Mutating a Minibinder Against a Lactobacillaceae N-Acetyltransferase Domain-Containing Protein

The target was an N-acetyltransferase domain-containing protein from Lactobacillaceae, possibly a single domain of it.

Target sequence: MKEYGPIHDVLLLKNLSTKGFTSGFDWQFELRERQVIGLKNDGQLAGLISFEHSEDYTHVGLIEVAKSFRLKGCGAILLSLVMREAIRRPHDGGYVNLRTKTNGVQLFYLHMGAMWIAQTMIFTPDVSQKNVDKYLAKGWNL

Starting binder sequence: SHGVKVKDVHRVAAELYNKADPDVLGEVFLLVMDIVKNGSKVSEVKLHQGAKDPKSRAVAKRFLQLLNQ

Predicted complex (target, then binder):
Amino acid sequence: MKEYGPIHDVLLLKNLSTKGFTSGFDWQFELRERQVIGLKNDGQLAGLISFEHSEDYTHVGLIEVAKSFRLKGCGAILLSLVMREAIRRPHDGGYVNLRTKTNGVQLFYLHMGAMWIAQTMIFTPDVSQKNVDKYLAKGWNL
Amino acid sequence: SHGVKVKDVHRVAAELYNKADPDVLGEVFLLVMDIVKNGSKVSEVKLHQGAKDPKSRAVAKRFLQLLNQ
């Protein structure tokens, strides 16, 4: 069963390296600082994204897809879930930003329709809505 | 309240995206974001103090014009 939702219990974020989360991110600390959404496939954690709302935009903190679930669209679904949260806020209107590395991940954000300005990827409301329509309209179906 | 908001900076950056030199737009974007995040007014004086060359000043001036629309 494929599902996604907020993660509130820090214990669900234990031992992530044994579950394919190998980027070295401290997701337990991240949950204390930001909201976290997880993707699960048959009870197995497939991906994680963190975000925080500011007054008039939403910022993505961390995004990680477990090794065995990479290249299966999980990143696009995770990012689209945050875009949907941003669209639901009256002041953001669907503006989402993040700081990008230049290790290749920037190509993923560009494919999602980001503008790459300095070290920042910016998703406009129209782009956010297009991603939500594309990746979330039929749910999490691989 | 009544100052420039981050989403206004994003909107104007989107308008200038692919219309300005990307390195110059990046420099101006960071300058404007710094002013906004510090709670300061985005003004010609502040932009002139931060933009060091004619290309950056031209893009900064255009950025300010679009922020005021």
């Amino acid at each position: 069963m494929k599902e996604y939702g907020p993660i509130h219990d820090v214990l669900l974020l234990k031992n992530l390296s044994t579950k394919g989360f190998t980027s070295g991110f401290d997701w337990q600390f991240e949950l204390r600082e930001r909201q976290v959404i997880g993707l699960k496939n048959d009870g197995q954690l497939a991906g994680l994204i963190s975000f925080e709302h500011s007054e008039d935009y939403t910022h993505v903190g961390l995004i990680e897809v477990a090794k065995s679930f990479r290249l299966k669209g999980c990143g696009a679904i995770l990012l689209s879930l945050v875009m949907r949260e941003a669209i639901r806020r009256p002041h953001d209107g669907g503006y989402v930003n993040l700081r990008t590395k230049t290790n290749g991940v920037q190509l993923f954000y560009l494919h999602m329709g980001a503008m790459w300005i300095a070290q920042t990827m910016i998703f406009t409301p129209d782009v956010s809505q297009k991603n939500v329509d594309k990746y979330l309209a039929k749910g999490w179906n691989l | 309240s009544h100052g420039v908001k981050v989403k206004d900076v994003h909107r104007v950056a989107a308008e200038l995206y692919n219309k300005a030199d990307p390195d110059v737009l990046g420099e101006v974007f960071l300058l404007v974001m710094d002013i906004v995040k510090n709670g300061s007014k985005v003004s010609e004086v502040k932009l002139h103090q931060g933009a060091k060359d004619p290309k950056s000043r031209a893009v900064a001036k255009r950025f300010l014009q679009l922020l005021n629309q």

Every structure and binding outcome described here was predicted by computation, and none was measured.

Design 1. With Leu30→Ala, the binder was expected to bind about as tightly as before. Leu30, in the binder's second helix, had rested against the target's Ala118, whereas the shorter alanine made no lasting contact. That small hydrophobic patch apparently contributed little. The starting sequence remained the working design.

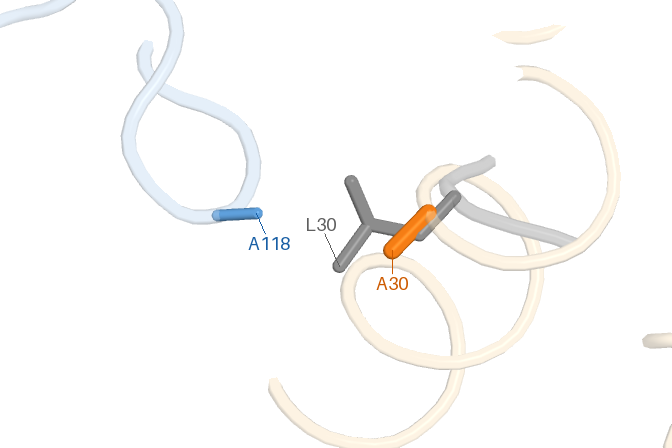
Leu30→Ala beside target Ala118, with the old side chain in gray, the new one in orange and target residues in blue, as in all the close-ups. Throughout, dashed lines are the polar contacts of just the one model drawn; only those that persist from model to model count as bonds in the text.

Design 2. For His48→Lys, the predicted affinity improved on that of the working design. Neither residue at this position in the third helix made steady contact with the target. Elsewhere, the binder's Leu25 came to lie against target Ile117, while its His10 lost contact with target Tyr57. Any effect was presumably indirect, and the contacts did not explain it. This became the working design.

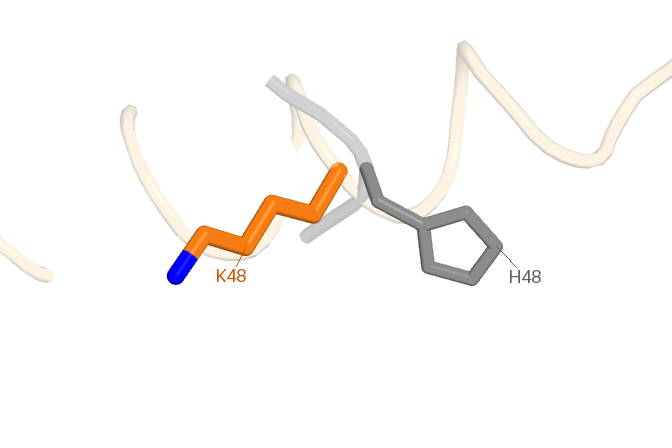
His48→Lys, with no target residue near enough to be drawn.

Design 3. As for Arg11→Lys, the modelled binder held the target much as the working design did. Both side chains, long and positively charged, only grazed target Tyr95 from the first helix, which suggested that arginine's guanidinium group had no special role there. The mutation was not kept.

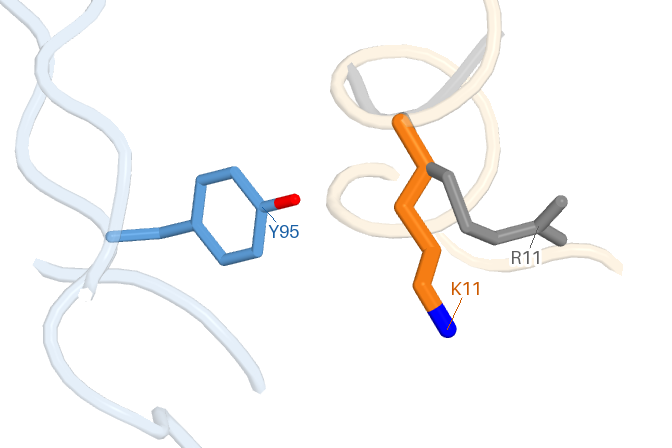
Arg11→Lys near target Tyr95.

Design 4. Were the binder to take on Val6→Ile and Ala13→Arg, the predicted result would be a large loss of binding. Both positions lay in the first helix. Val6 had formed a backbone hydrogen bond to target Asp56 and packed against Tyr57, while Ala13 had just brushed Ile117. The variant could not be placed reliably on the target, so its contacts were unknown. Either larger side chain might have crowded the interface, and arginine would also have brought a charge near a hydrophobic surface. Both mutations were discarded.

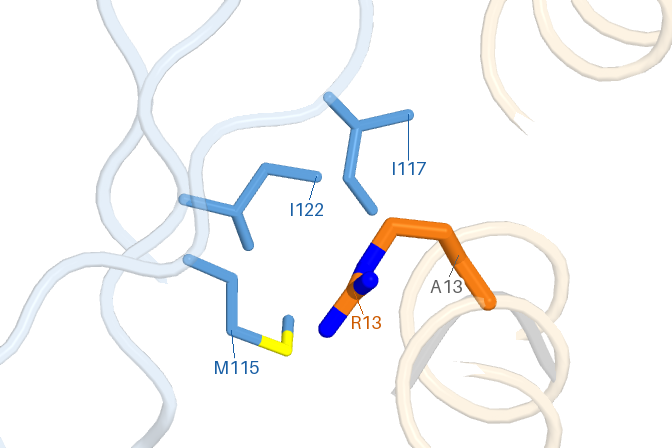
Ala13→Arg near target Met115, Ile117 and Ile122, with the variant laid onto the earlier design's pose.

Design 5. In the variant with Lys7→Arg and Tyr17→Phe, the computed interaction with the target was weakened. Lys7, in the first helix, had lain against target Asp56 and Tyr95, with a backbone hydrogen bond to Asp56 and a hydrogen bond to the backbone of His91. Tyr17, in the following loop, had covered target Met115 and Ile117 and hydrogen-bonded to the backbone of Trp116. No trustworthy bound arrangement emerged for the variant. Phenylalanine lacks tyrosine's hydroxyl, and arginine's broad tip might not have fitted where lysine's did, but the two effects could not be separated. Neither mutation was retained.

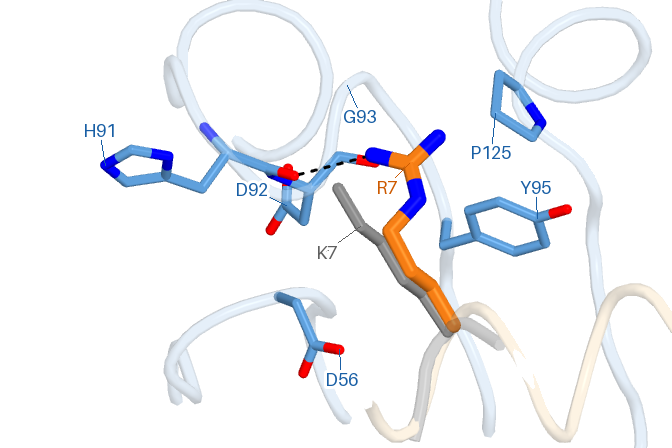
Lys7→Arg among target Asp56, His91, Asp92, Gly93, Tyr95 and Pro125.

Design 6. With Leu25→Ala, the binder was expected to bind less tightly. Leu25 had reached from the second helix to target Ile117, a natural pairing of branched hydrocarbon side chains. The alanine variant's position on the target was uncertain. Shortening the side chain probably removed useful hydrophobic packing, against the target or within the binder itself. Leucine stayed.

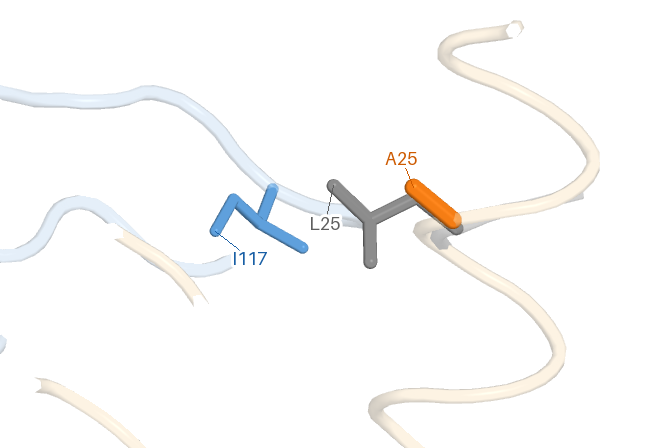
Leu25→Ala beside target Ile117.

Design 7. For Arg11→Leu together with Gly26→Glu, the predicted affinity fell below that of the working design. Arg11 had been at the edge of target Tyr95, and Gly26, in the second helix, had lightly touched Ile117 and Ala118. The model did not settle on a dependable complex. Glutamate might have forced bulk and charge against a nonpolar surface where glycine left room, although leucine at position 11 could also have been responsible. The pair was dropped.

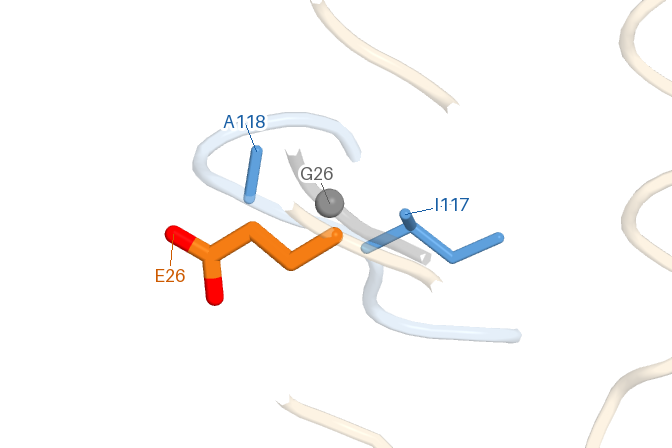
Gly26→Glu beside target Ile117 and Ala118.

Design 8. As for Lys5→Gln with Leu30→Phe, the binder was predicted to hold the target more loosely. In the working design, Lys5, in the loop before the first helix, formed a salt bridge with target Glu55 and leaned on Asp56, while Leu30 met Ala118. How the variant sat on the target was unresolved. Neutral glutamine could not have kept the salt bridge, and phenylalanine might have been too bulky at a site that had tolerated alanine. Neither explanation was tested alone, and neither mutation was carried forward.

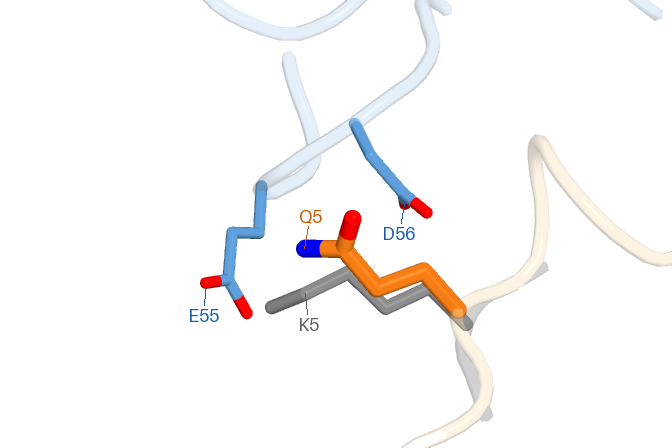
Lys5→Gln near target Glu55 and Asp56.

Design 9. Giving the binder His10→Tyr and Asp23→Glu produced a large predicted improvement in binding. In the working design, His10 had packed from the first helix against target Tyr95, Asn97 and Ile122. Tyrosine kept these contacts, extended to Tyr57 and formed a hydrogen bond with Asn97. Its larger ring and polar hydroxyl seemed well suited to this mixture of aromatic, aliphatic and amide groups. Position 23, in the second helix, had no steady target contact with either acidic residue, and Leu25 lost its packing against target Ile117. The contacts pointed toward tyrosine, but the gain could be assigned only to the pair. Both mutations entered the working design.

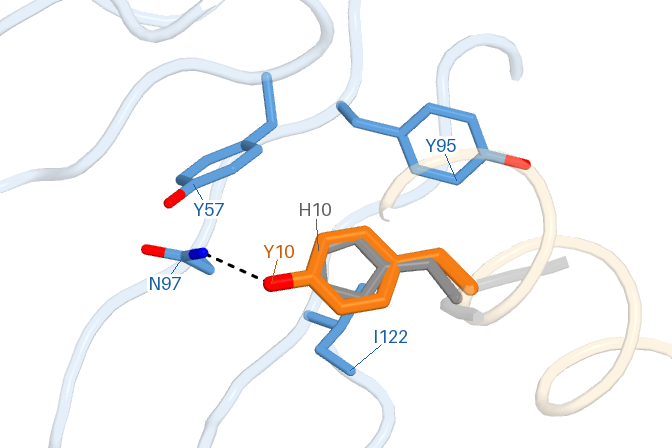
His10→Tyr among target Tyr57, Tyr95, Asn97 and Ile122.

Design 10. In the Ala13→Gln variant, the modelled interaction with the target was greatly weakened. Alanine had only skimmed target Met115 and Ile117, whereas glutamine pressed against both, and the binder's Lys5 also gained contact with target Asp56. More contact thus accompanied a worse prediction. A plausible inference was that a long, polar side chain fitted poorly against this hydrophobic surface, which would also agree with the arginine in design 4. Alanine was retained.

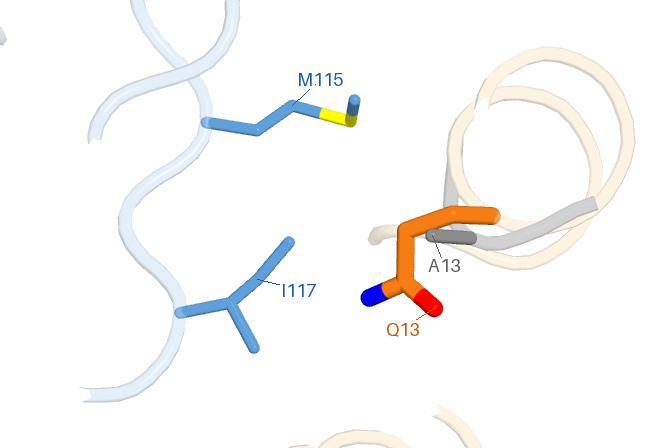
Ala13→Gln beside target Met115 and Ile117.

Design 11. With Ala14→Ser, binding was expected to be about as tight as in the working design. Both residues packed from the first helix against target Met115. Serine is close to alanine in size, and its hydroxyl appeared to be accommodated without benefit. The working design was unchanged.

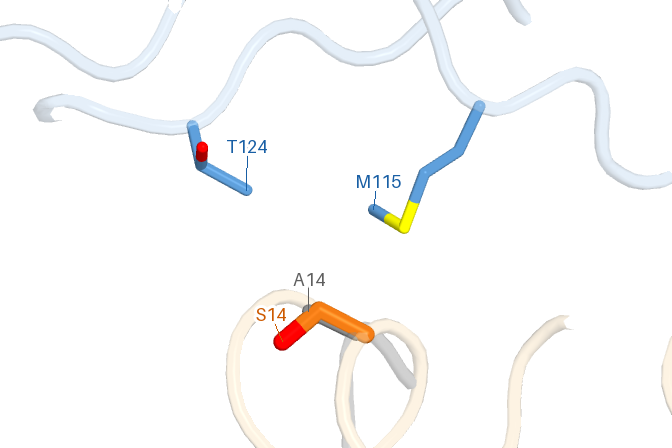
Ala14→Ser near target Met115 and Thr124.

Design 12. For Lys37→Glu, the predicted affinity showed no real departure from the working design. Lys37, in the second helix, had made only glancing contact with target Tyr57, and glutamate made none that persisted. The backbone hydrogen bond from binder Lys7 to target Asp56 was also lost. Tolerance of a charge reversal suggested that position 37 was peripheral. The mutation was not adopted.

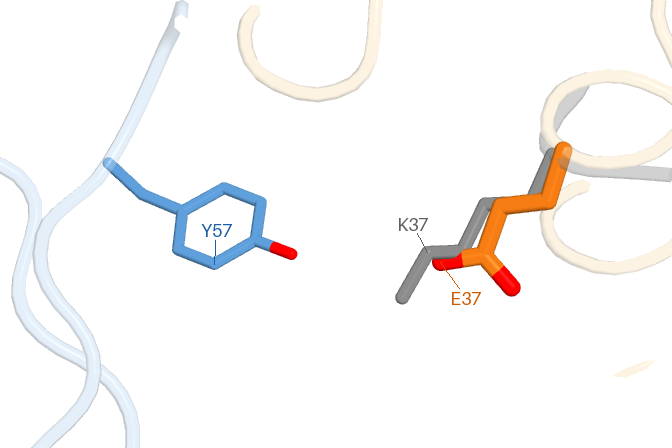
Lys37→Glu near target Tyr57.

Design 13. As for Pro22→Lys, the binder was predicted to grip the target more tightly. Pro22, in the second helix, had made no stable contact, whereas lysine hydrogen-bonded to the backbone of target Trp116. The binder's Leu25 also regained its packing against target Ile117. Lysine's long, flexible side chain can carry a hydrogen-bond donor to a backbone carbonyl, which proline cannot do. The new bond and the restored packing might both have helped. This became the working design.

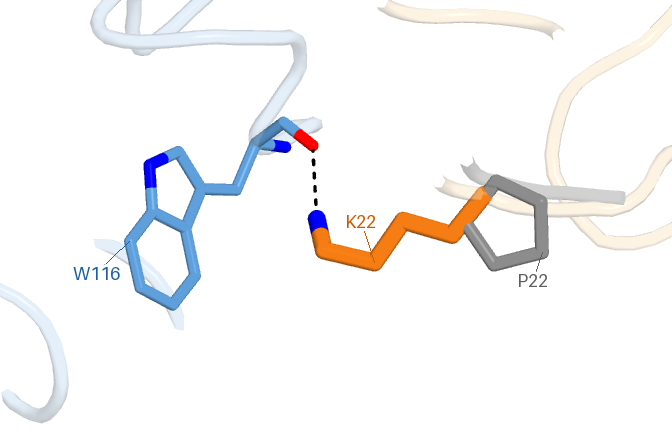
Pro22→Lys beside target Trp116.

Design 14. Were the binder to take on Leu25→Asn, the expected result would be a loss of binding. Leucine had packed against target Ile117, which the shorter, polar asparagine scarcely reached. Together with the alanine in design 6, this suggested that position 25 needed a sizeable hydrophobic side chain. Leucine was again kept.

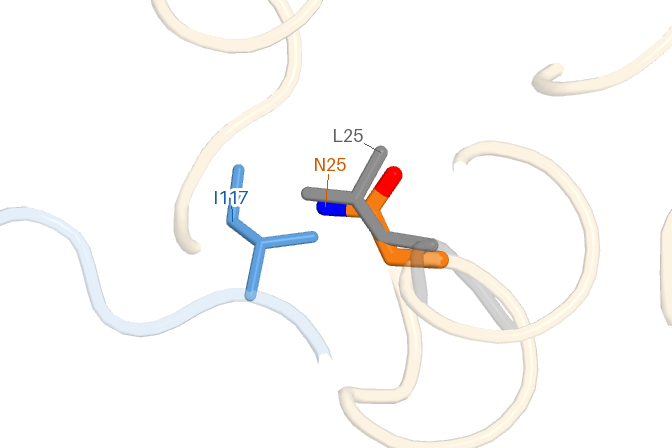
Leu25→Asn beside target Ile117.

Design 15. In the Arg11→Lys variant of the current working design, the computed interaction with the target was preserved. As in design 3, each residue made only marginal contact with target Tyr95. The intervening mutations had apparently not made this position more selective between the two, and arginine remained.

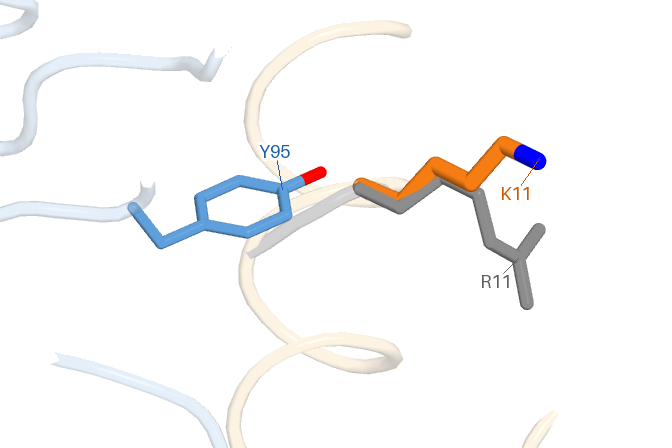
Arg11→Lys at the edge of target Tyr95.

Design 16. With Tyr17→Gln and Leu30→Ala, the binder was expected to bind far less tightly. Glutamine kept tyrosine's contact with target Met115 but lost the packing against Ile117 and the hydrogen bond to the Trp116 backbone. Ala30 gave up the contact with target Ala118, while the binder's Ala13 moved against Met115. Because Leu30→Ala alone had made little difference in design 1, the loss of tyrosine was the likelier cause, although that comparison involved an earlier sequence. Both mutations were rejected.

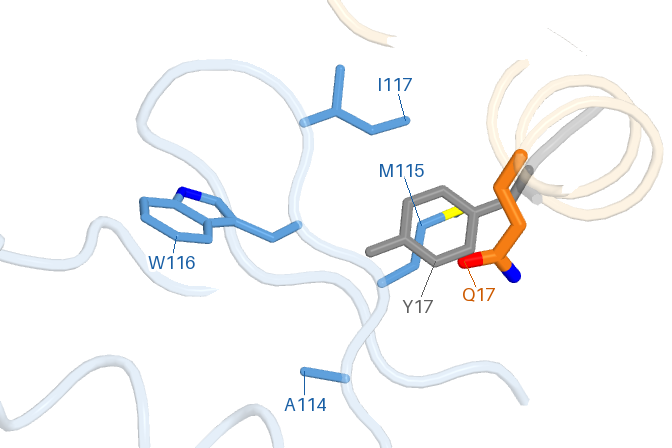
Tyr17→Gln beside target Ala114, Met115, Trp116 and Ile117.

The best design overall was design 13, which carried His10→Tyr, Pro22→Lys, Asp23→Glu and His48→Lys. It was predicted to bind far better than the starting binder, and its interface was modelled with confidence.

Final binder sequence: SHGVKVKDVYRVAAELYNKADKEVLGEVFLLVMDIVKNGSKVSEVKLKQGAKDPKSRAVAKRFLQLLNQ

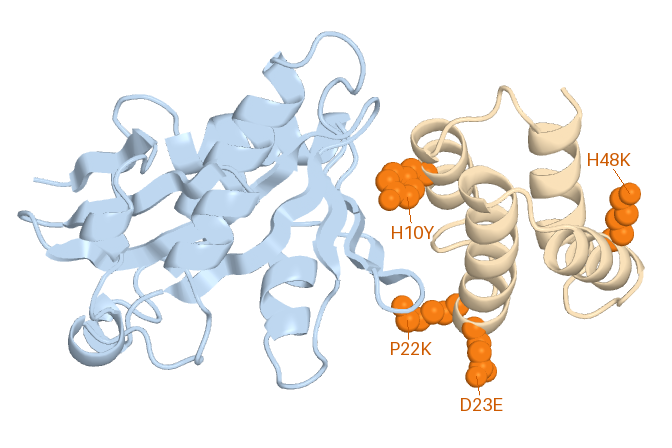
The whole final complex, with the target in pale blue, the binder in pale orange and the side chains that differ from the start as orange spheres.

The predictions favored a binder that covered the target's hydrophobic Met115, Ile117 and Ile122 and added hydrogen bonds around them. Binder Tyr17 and Leu25 supplied aromatic and aliphatic packing against Ile117, joined by Phe29, which also met Ile122 but was never varied. Tyrosine at position 10, introduced together with Glu23, spanned target Tyr57, Tyr95 and Ile122 and bonded to Asn97. Lys22, like Tyr17, bonded to the backbone of target Trp116. At the acidic loop containing target Glu55 and Asp56, the favored design kept Lys5 for a salt bridge and Val6 and Lys7 for packing and backbone hydrogen bonds, although these residues were changed only in pairs with others. Lysine was also preferred to histidine at position 48, away from the interface.

The predictions argued against a long, polar side chain in place of binder Ala13 and a small or polar one in place of Leu25. Less certainly, they argued against replacing Tyr17 or putting glutamate in place of Gly26. There was more latitude at position 11 for lysine, 14 for serine, 30 for alanine and 37 for glutamate, none of which appreciably changed predicted binding.